Editing a minibinder against a tyrosine-type recombinase/integrase

One arginine stands out at the binding site on this tyrosine-type recombinase/integrase from Enterobacteriaceae. Our 67-residue starting binder meets it with an aromatic ring, an opposite charge and a hydrogen bond to its backbone.

Target sequence: MAKTSAVTPEQAKQIEAVLRQRSEVAADARKLNLQLALRISDLLSVRYDDVQGKFLRLKEGKTGKQRELVLNTEALKLLKRRRKQNPEDIFVFQSKSNRVKGQEPKPVSRVFVAQAIKEASLGIVEPGISVATHSARKTRARALLKAGTPIEVISRMLNHSSPAVTMTYLDITQDEVNQTYQMVI

Starting binder sequence: QQQYEDDDERFDELLRRLRRRLRREFGNSPIARLYDDEDILEDELEQMFAERGGNFTEDDMFRFLAQ

Backbone model:
């Protein structure tokens, strides 16, 4: 069984295009998570009422802790577009399947999103590489690492118990360590 | 969509059971600590669901994780 992997920016763009043809809500969820790097359960639980100006306030399901995230321009643009398209929705990624038949609103299923992402990634990523809901989370974290963000800061962003867990999660390789020696100071 | 909602419930149940079982059987060992974080265990379980559509047991998953 292949582990969930980060993808390149080019792969992310290709995956989004294929995914959007199959499910707009899954594509939007993944796109937003490229900016927020949330656990999928927290991302899918986001309500429009959780967004105030440039801030997203949420209670993390795992820890019960309140968090406030600053929303960048891309995250705000996506949220505004989805709100305009879905003016009466409670959840940003609300399920429209079967109209929920008079039931309370609920977000789309994480298993559905995971399967949609996996199917959309076929033929775009190399064999043996798996792409799922947390691939966006890994992708953002690796991009921050490459841009020079300390691993300890990334670990706190991901709410990991230690940087060692984050290094395992991001699949830090010896080749990547060796690349750091390319920089001449 | 009802099938995916049932899978979400089973996902959450399995996640809780697997975390508890890993902690019980491995205590404070490196394996237990590694999977104590939701990201790693959750990613592995999600992959199993995506690959097998829920056609696997808790024991199957536990044995995979304990490798």
């Amino acid at each position: 069984m292949a582990k969930t992997s980060a993808v390149t920016p080019e792969q992310a763009k290709q995956i989004e295009a294929v995914l959007r043809q199959r499910s707009e809500v899954a594509a939007d969820a993944r796109k937003l998570n490229l900016q927020l790097a949330l656990r999928i359960s927290d991302l899918l639980s986001v309500r429009y009422d959780d967004v105030q100006g440039k801030f997203l306030r949420l209670k993390e399901g795992k820890t019960g802790k309140q968090r406030e995230l600053v929303l960048n321009t891309e995250a705000l643009k996506l949220l505004k577009r989805r709100r305009k398209q879905n003016p009466e929705d409670i959840f940003v990624f609300q399920s429209k399947s079967n109209r929920v038949k008079g039931q309370e609103p609920k977000p789309v299923s994480r298993v559905f999103v995971a399967q949609a992402i996996k199917e959309a990634s076929l033929g775009i990523v190399e064999p043996g590489i798996s792409v799922a809901t947390h691939s966006a989370r890994k992708t953002r974290a690796r991009a921050l690492l490459k841009a020079g963000t300390p691993i300890e800061v990334i670990s706190r962003m991901l709410n990991h118990s230690s940087p060692a867990v984050t290094m395992t999660y991001l699949d830090i390789t010896q080749d990547e360590v060796n690349q750091t020696y390319q920089m001449v100071i | 969509q009802q099938q995916y909602e049932d899978d979400d419930e089973r996902f959450d149940e399995l996640l809780r059971r697997l975390r508890r079982r890993l902690r019980r059987e491995f205590g404070n060992s490196p394996i237990a600590r590694l999977y104590d974080d939701e990201d790693i265990l959750e990613d592995e379980l999600e992959q199993m669901f995506a690959e097998r559509g829920g056609n696997f047991t808790e024991d199957d998953m536990f044995r995979f994780l304990a490798q």

That arginine is the target's Arg110. The binder's first helix lies against it and its neighbours, while the acidic third helix reaches the target's Arg39, Thr133, His134 and Arg137. All structures and binding outcomes here are computed by a predictive model, not measured. Each design is built from, and compared with, the best design so far.

What is the expected binding outcome of Glu13Arg/Glu38Asp?

Prediction: Probably unchanged binding. Position 13, in the first helix, makes no lasting target contact with either charge. In the third helix, Glu38 rests against the target's Lys62, whereas the shorter Asp38 only grazes it and Arg39. Neither edit is kept.

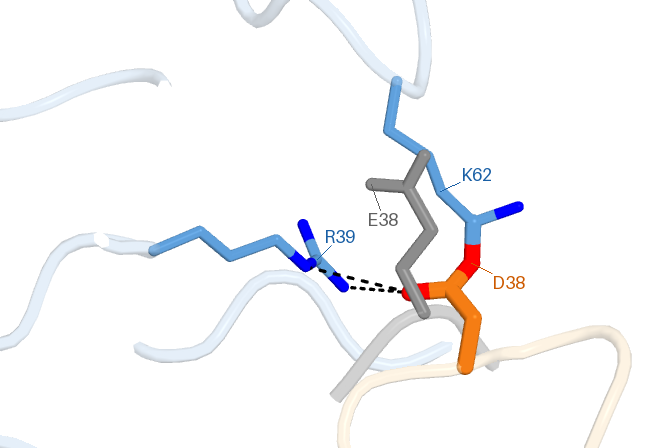
Glu38Asp near the target's Arg39 and Lys62, with the old side chain gray, the new one orange and target residues blue. Only one of the repeated predictions is pictured each time, with dashes for its possible hydrogen bonds; some don't hold up in repeat predictions, and the text doesn't count them.

How does Glu38Asp alone change binding to the target?

Prediction: It leaves binding about as it is. Here aspartate lies against the target's Lys62 as glutamate does, suggesting that either acid suits this spot. The starting binder remains the best design so far.

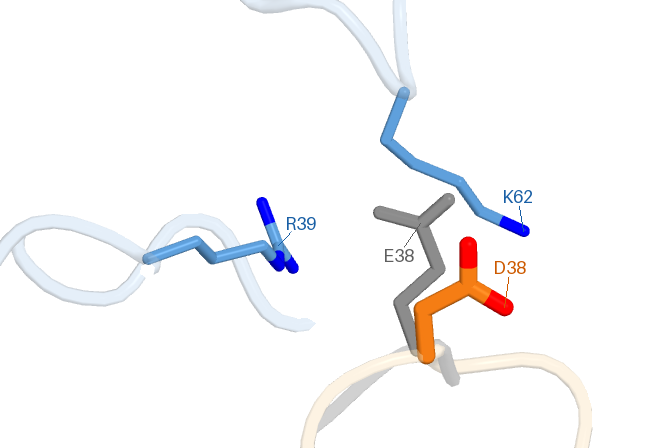
Glu38Asp beside the target's Arg39 and Lys62.

Is Glu44Val a neutral change as far as binding goes?

Prediction: No, it is likely detrimental. This third-helix glutamate only brushes the target's Met1 and Lys3, and valine brushes just Met1. Nearby, the binder's Asp43 loses its hold on the target's His134, and Gln47 its hydrogen bond to the target's Ser130, although the first helix gains salt bridges. The harm may therefore be indirect. The edit is dropped.

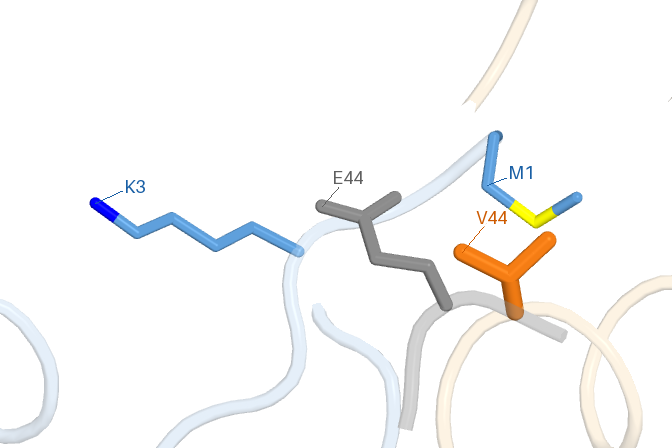
Glu44Val with the target's Met1 and Lys3.

What should we expect from Gln47Tyr/Glu51Met?

Prediction: Probably unchanged binding. On the third helix, Tyr47 trades glutamine's hydrogen bond to the target's Ser130 for packing against that serine and Ala2, perhaps an even exchange. Position 51 only skims the target before and after. Neither edit is carried forward.

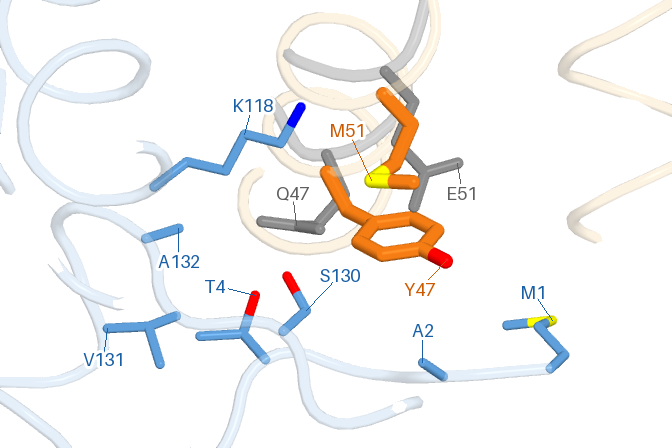
Gln47Tyr/Glu51Met among target residues including Met1, Ala2, Lys118 and Ser130.

What does Ala50Val do to binding?

Prediction: It boosts modelled binding greatly. Ala50, in the third helix, hardly reaches the target's Lys118. Valine settles against the target's Ala114 and Lys118, and its backbone hydrogen-bonds to the lysine. Its extra carbons plausibly fill a gap between the alanine's methyl group and the lysine's nonpolar stem. The binder's Ile40 also gains contact with the target's Thr168, while the first helix gives up some polar contacts. This becomes the best design so far.

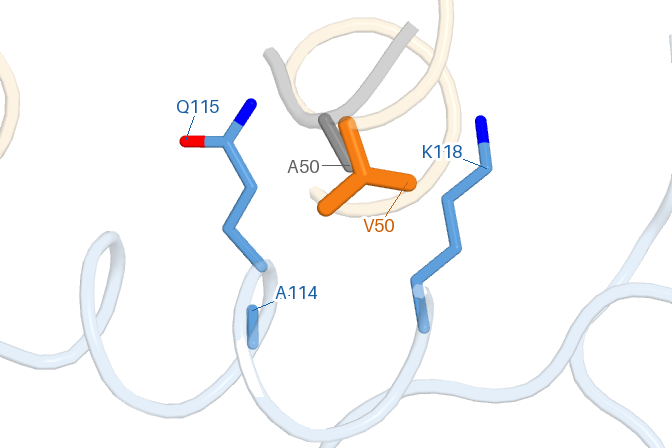
Ala50Val beside the target's Ala114, Gln115 and Lys118.

Is Asp8His/Asp37Tyr neutral for binding?

Prediction: No, it is expected to be highly detrimental. Asp8, in the first helix, hydrogen-bonds to the target's Ser109 and the backbone of Arg110 and Val111. Asp37, in a loop, forms a salt bridge with the target's Arg39 and hydrogen-bonds to its Ser161. With rings replacing both acids, the binder cannot be placed reliably, so we cannot read the new contacts or apportion the blame. Both aspartates stay.

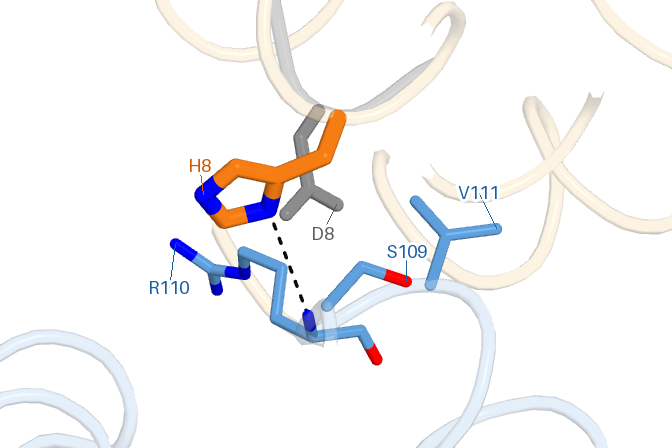
Asp8His with the target's Ser109, Arg110 and Val111.

What is the likely binding outcome of Asp8Ser?

Prediction: Probably little change. Serine still hydrogen-bonds to the target's Ser109 and the Val111 backbone, though no longer to the Arg110 backbone. Backbone NH groups are exposed where a helix begins, as the target's does here, and a small oxygen-bearing side chain may satisfy them without a charge. With no clear gain, Asp8 remains.

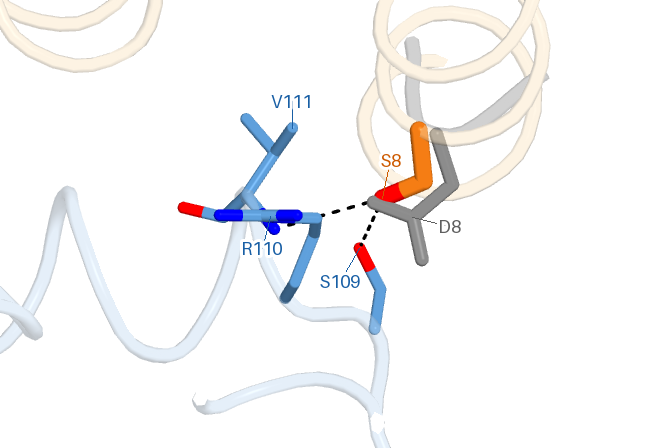
Asp8Ser with the target's Ser109, Arg110 and Val111.

How does Phe11Ile alter binding?

Prediction: It sharply erodes computed binding. Both side chains reach from the first helix to the target's Arg110, and salt bridges even appear elsewhere, so the contacts do not explain the drop. Possibly a flat ring fits along arginine better than a branched chain does. Phe11 is retained.

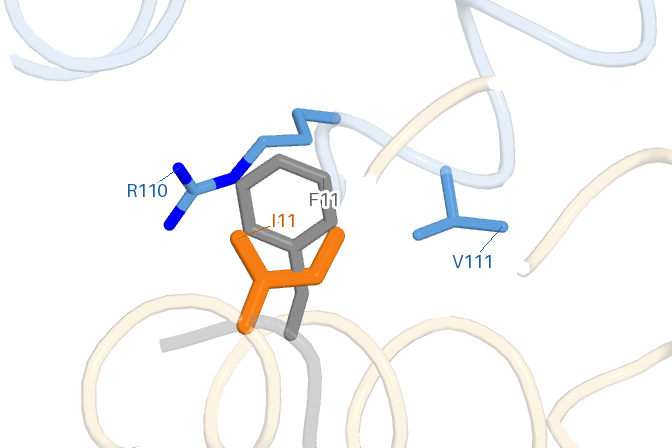
Phe11Ile next to the target's Arg110 and Val111.

As far as binding goes, is Glu42Tyr neutral?

Prediction: Yes, roughly neutral. This third-helix glutamate forms a salt bridge with the target's Arg110 and a hydrogen bond with its His134. Tyrosine instead leans on the target's Ile40 and His134. The binder's Phe11 loses contact with Arg110, but its Asp12 picks up a salt bridge there, which may help compensate. The edit is not adopted.

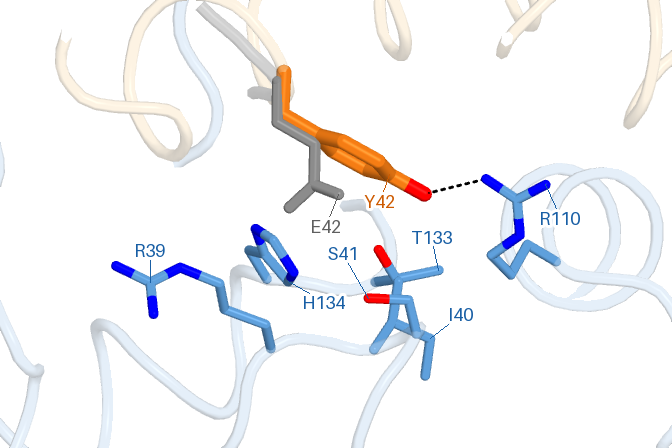
Glu42Tyr among target residues including Ile40, Arg110 and His134.

What outcome is expected for Gln2Thr/Leu34Arg?

Prediction: Probably improved binding. At the start of the first helix, Gln2 has no persistent partner, whereas Thr2 touches and hydrogen-bonds to the target's Arg99. In the second helix, Arg34 gives up most of leucine's contact with the target's Thr168. The binder's Phe49 also comes to rest on the target's Val111. Thr2 is a tempting explanation, but neither edit is tested alone. Both join Val50 in the best design so far.

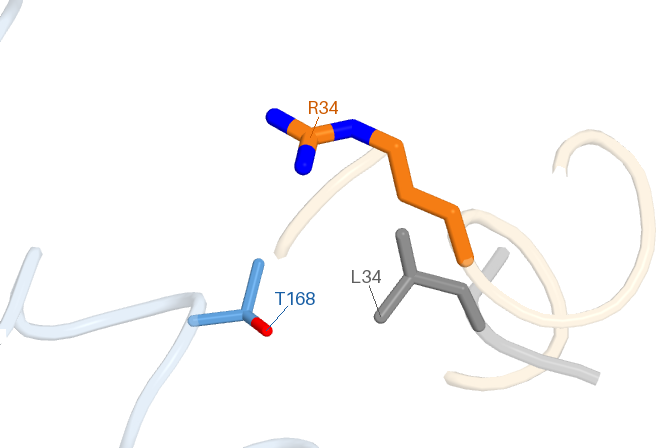
Leu34Arg near the target's Thr168.

Briefly, how does Arg33Ala affect binding?

Prediction: It should leave binding much as it is. Neither side chain at this second-helix position holds on to the target, which probably explains why removing a long, charged group matters so little. Arg33 stays.

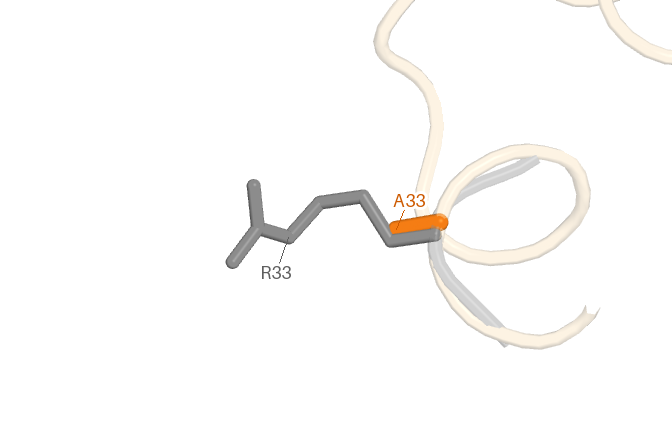
Arg33Ala, with no target residue close enough to be drawn.

Is Asp8Thr/Val50Trp a neutral change?

Prediction: No, it is likely very detrimental. Thr8 leaves aspartate's hydrogen-bond network around the target's Ser109 and touches its Ser41 instead. Trp50 keeps valine's target partners, Ala114 and Lys118, and adds Gln115. The binder shifts, and its Tyr4 loses the target's Ser109 and Phe112. Tryptophan may be too bulky, threonine may anchor poorly, or both. Neither is kept.

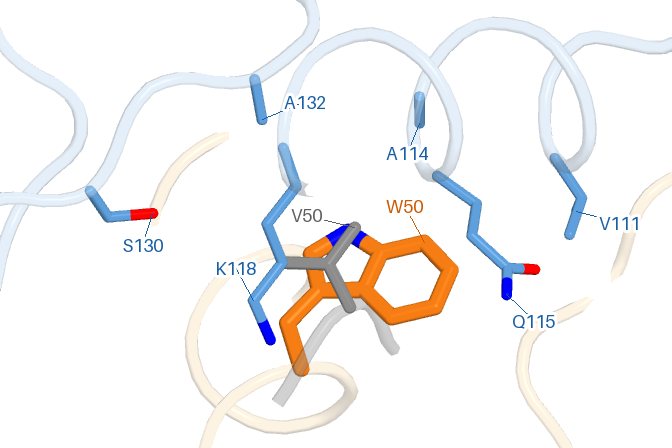
Val50Trp among target residues including Ala114, Gln115 and Lys118.

What is the expected effect of Asp12Gln/Asp39Val?

Prediction: Probably much diminished binding. Position 12, in the first helix, has no stable target contact either way. Asp39, in the third, forms salt bridges with the target's Arg39 and Arg137 and a hydrogen bond with its His160. Valine merely sits against the target's His134 and Arg137. Taking an acid from this basic patch is the likelier cause, though the edits are not separated. Both are discarded.

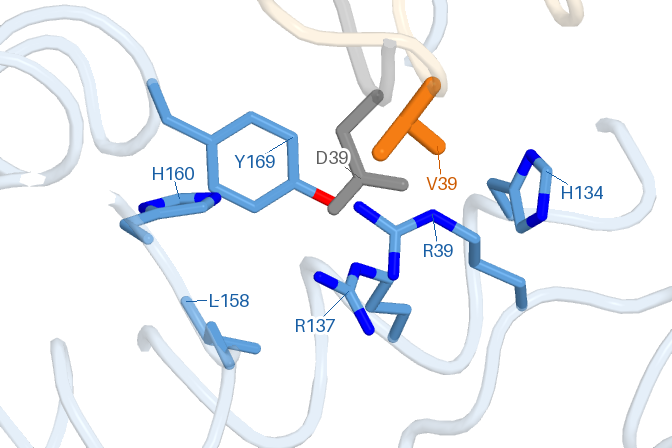
Asp39Val among target residues including Arg39, His134, Arg137 and His160.

How does Glu38Leu/Glu46Asp change binding?

Prediction: It erodes modelled binding severely. Leu38 touches the target's Lys62 as glutamate does. Glu46, midway along the third helix, fits against the target's Ala114, Ala132 and Thr133, hydrogen-bonding to the threonine's side chain and backbone. Asp46 gains a salt bridge to the target's Arg110 but loses the alanines and the backbone bond. Shorter reach may be responsible, although Leu38 could contribute. Both glutamates remain.

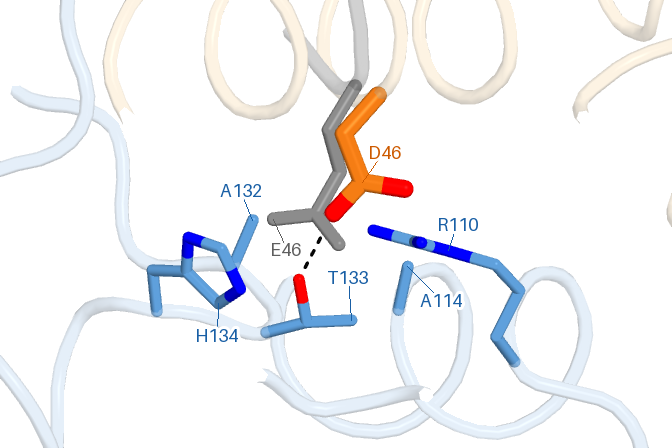
Glu46Asp with the target's Arg110, Ala114, Ala132, Thr133 and His134.

Is Phe11Trp neutral where binding is concerned?

Prediction: No, it is expected to be strongly detrimental. Tryptophan still lies on the target's Arg110, and new salt bridges form elsewhere. However, the binder's Tyr4 loses the target's Ser109 and Phe112, and its Asp7 loses the target's Val111. The larger ring may nudge the first helix out of place. The edit is set aside.

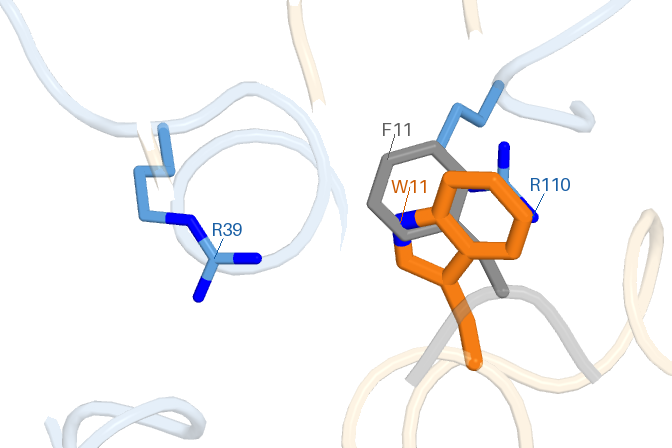
Phe11Trp near the target's Arg39 and Arg110, with the old binder laid onto the new pose.

The best design overall carries Gln2Thr/Leu34Arg/Ala50Val. It is predicted to bind far better than the starting binder, and its interface is modelled with confidence.

Final binder sequence: QTQYEDDDERFDELLRRLRRRLRREFGNSPIARRYDDEDILEDELEQMFVERGGNFTEDDMFRFLAQ

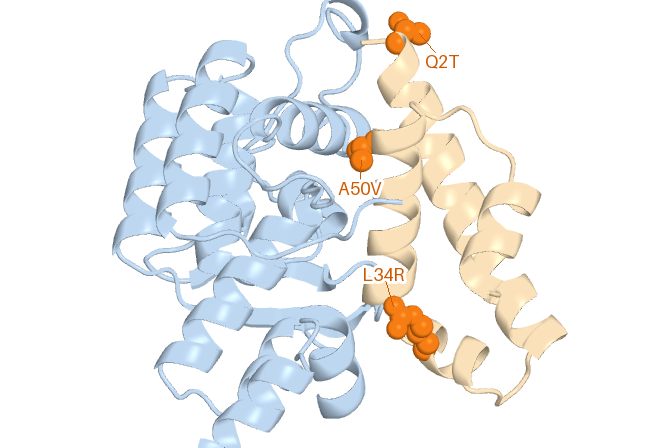
The final complex, with the target pale blue, the binder pale orange and the side chains that differ from the start as orange spheres.

So what does this target want from a binder? The predictions favor an acidic interface with carefully sized hydrophobic residues. The clearest gain is valine at binder position 50, against the target's Ala114 and Lys118. At position 11, facing the target's Arg110, they favor phenylalanine well above isoleucine or tryptophan. Position 8 suits a small hydrogen-bonding residue, aspartate or serine, beside the target's Ser109. Thr2 and Arg34 are favored as a pair.

The predictions also favor keeping the binder's Asp37 and Asp39 at the basic patch around the target's Arg39, and the long Glu46 at the target's Thr133, although that evidence comes from paired edits. Binder positions 13, 33, 42, 47 and 51 tolerate the replacements tried, as position 38 tolerates aspartate. The edits to avoid, by these predictions, are Phe11Ile, Phe11Trp, Glu44Val, combinations that remove or shorten the anchoring acids, and Trp50 together with Thr8.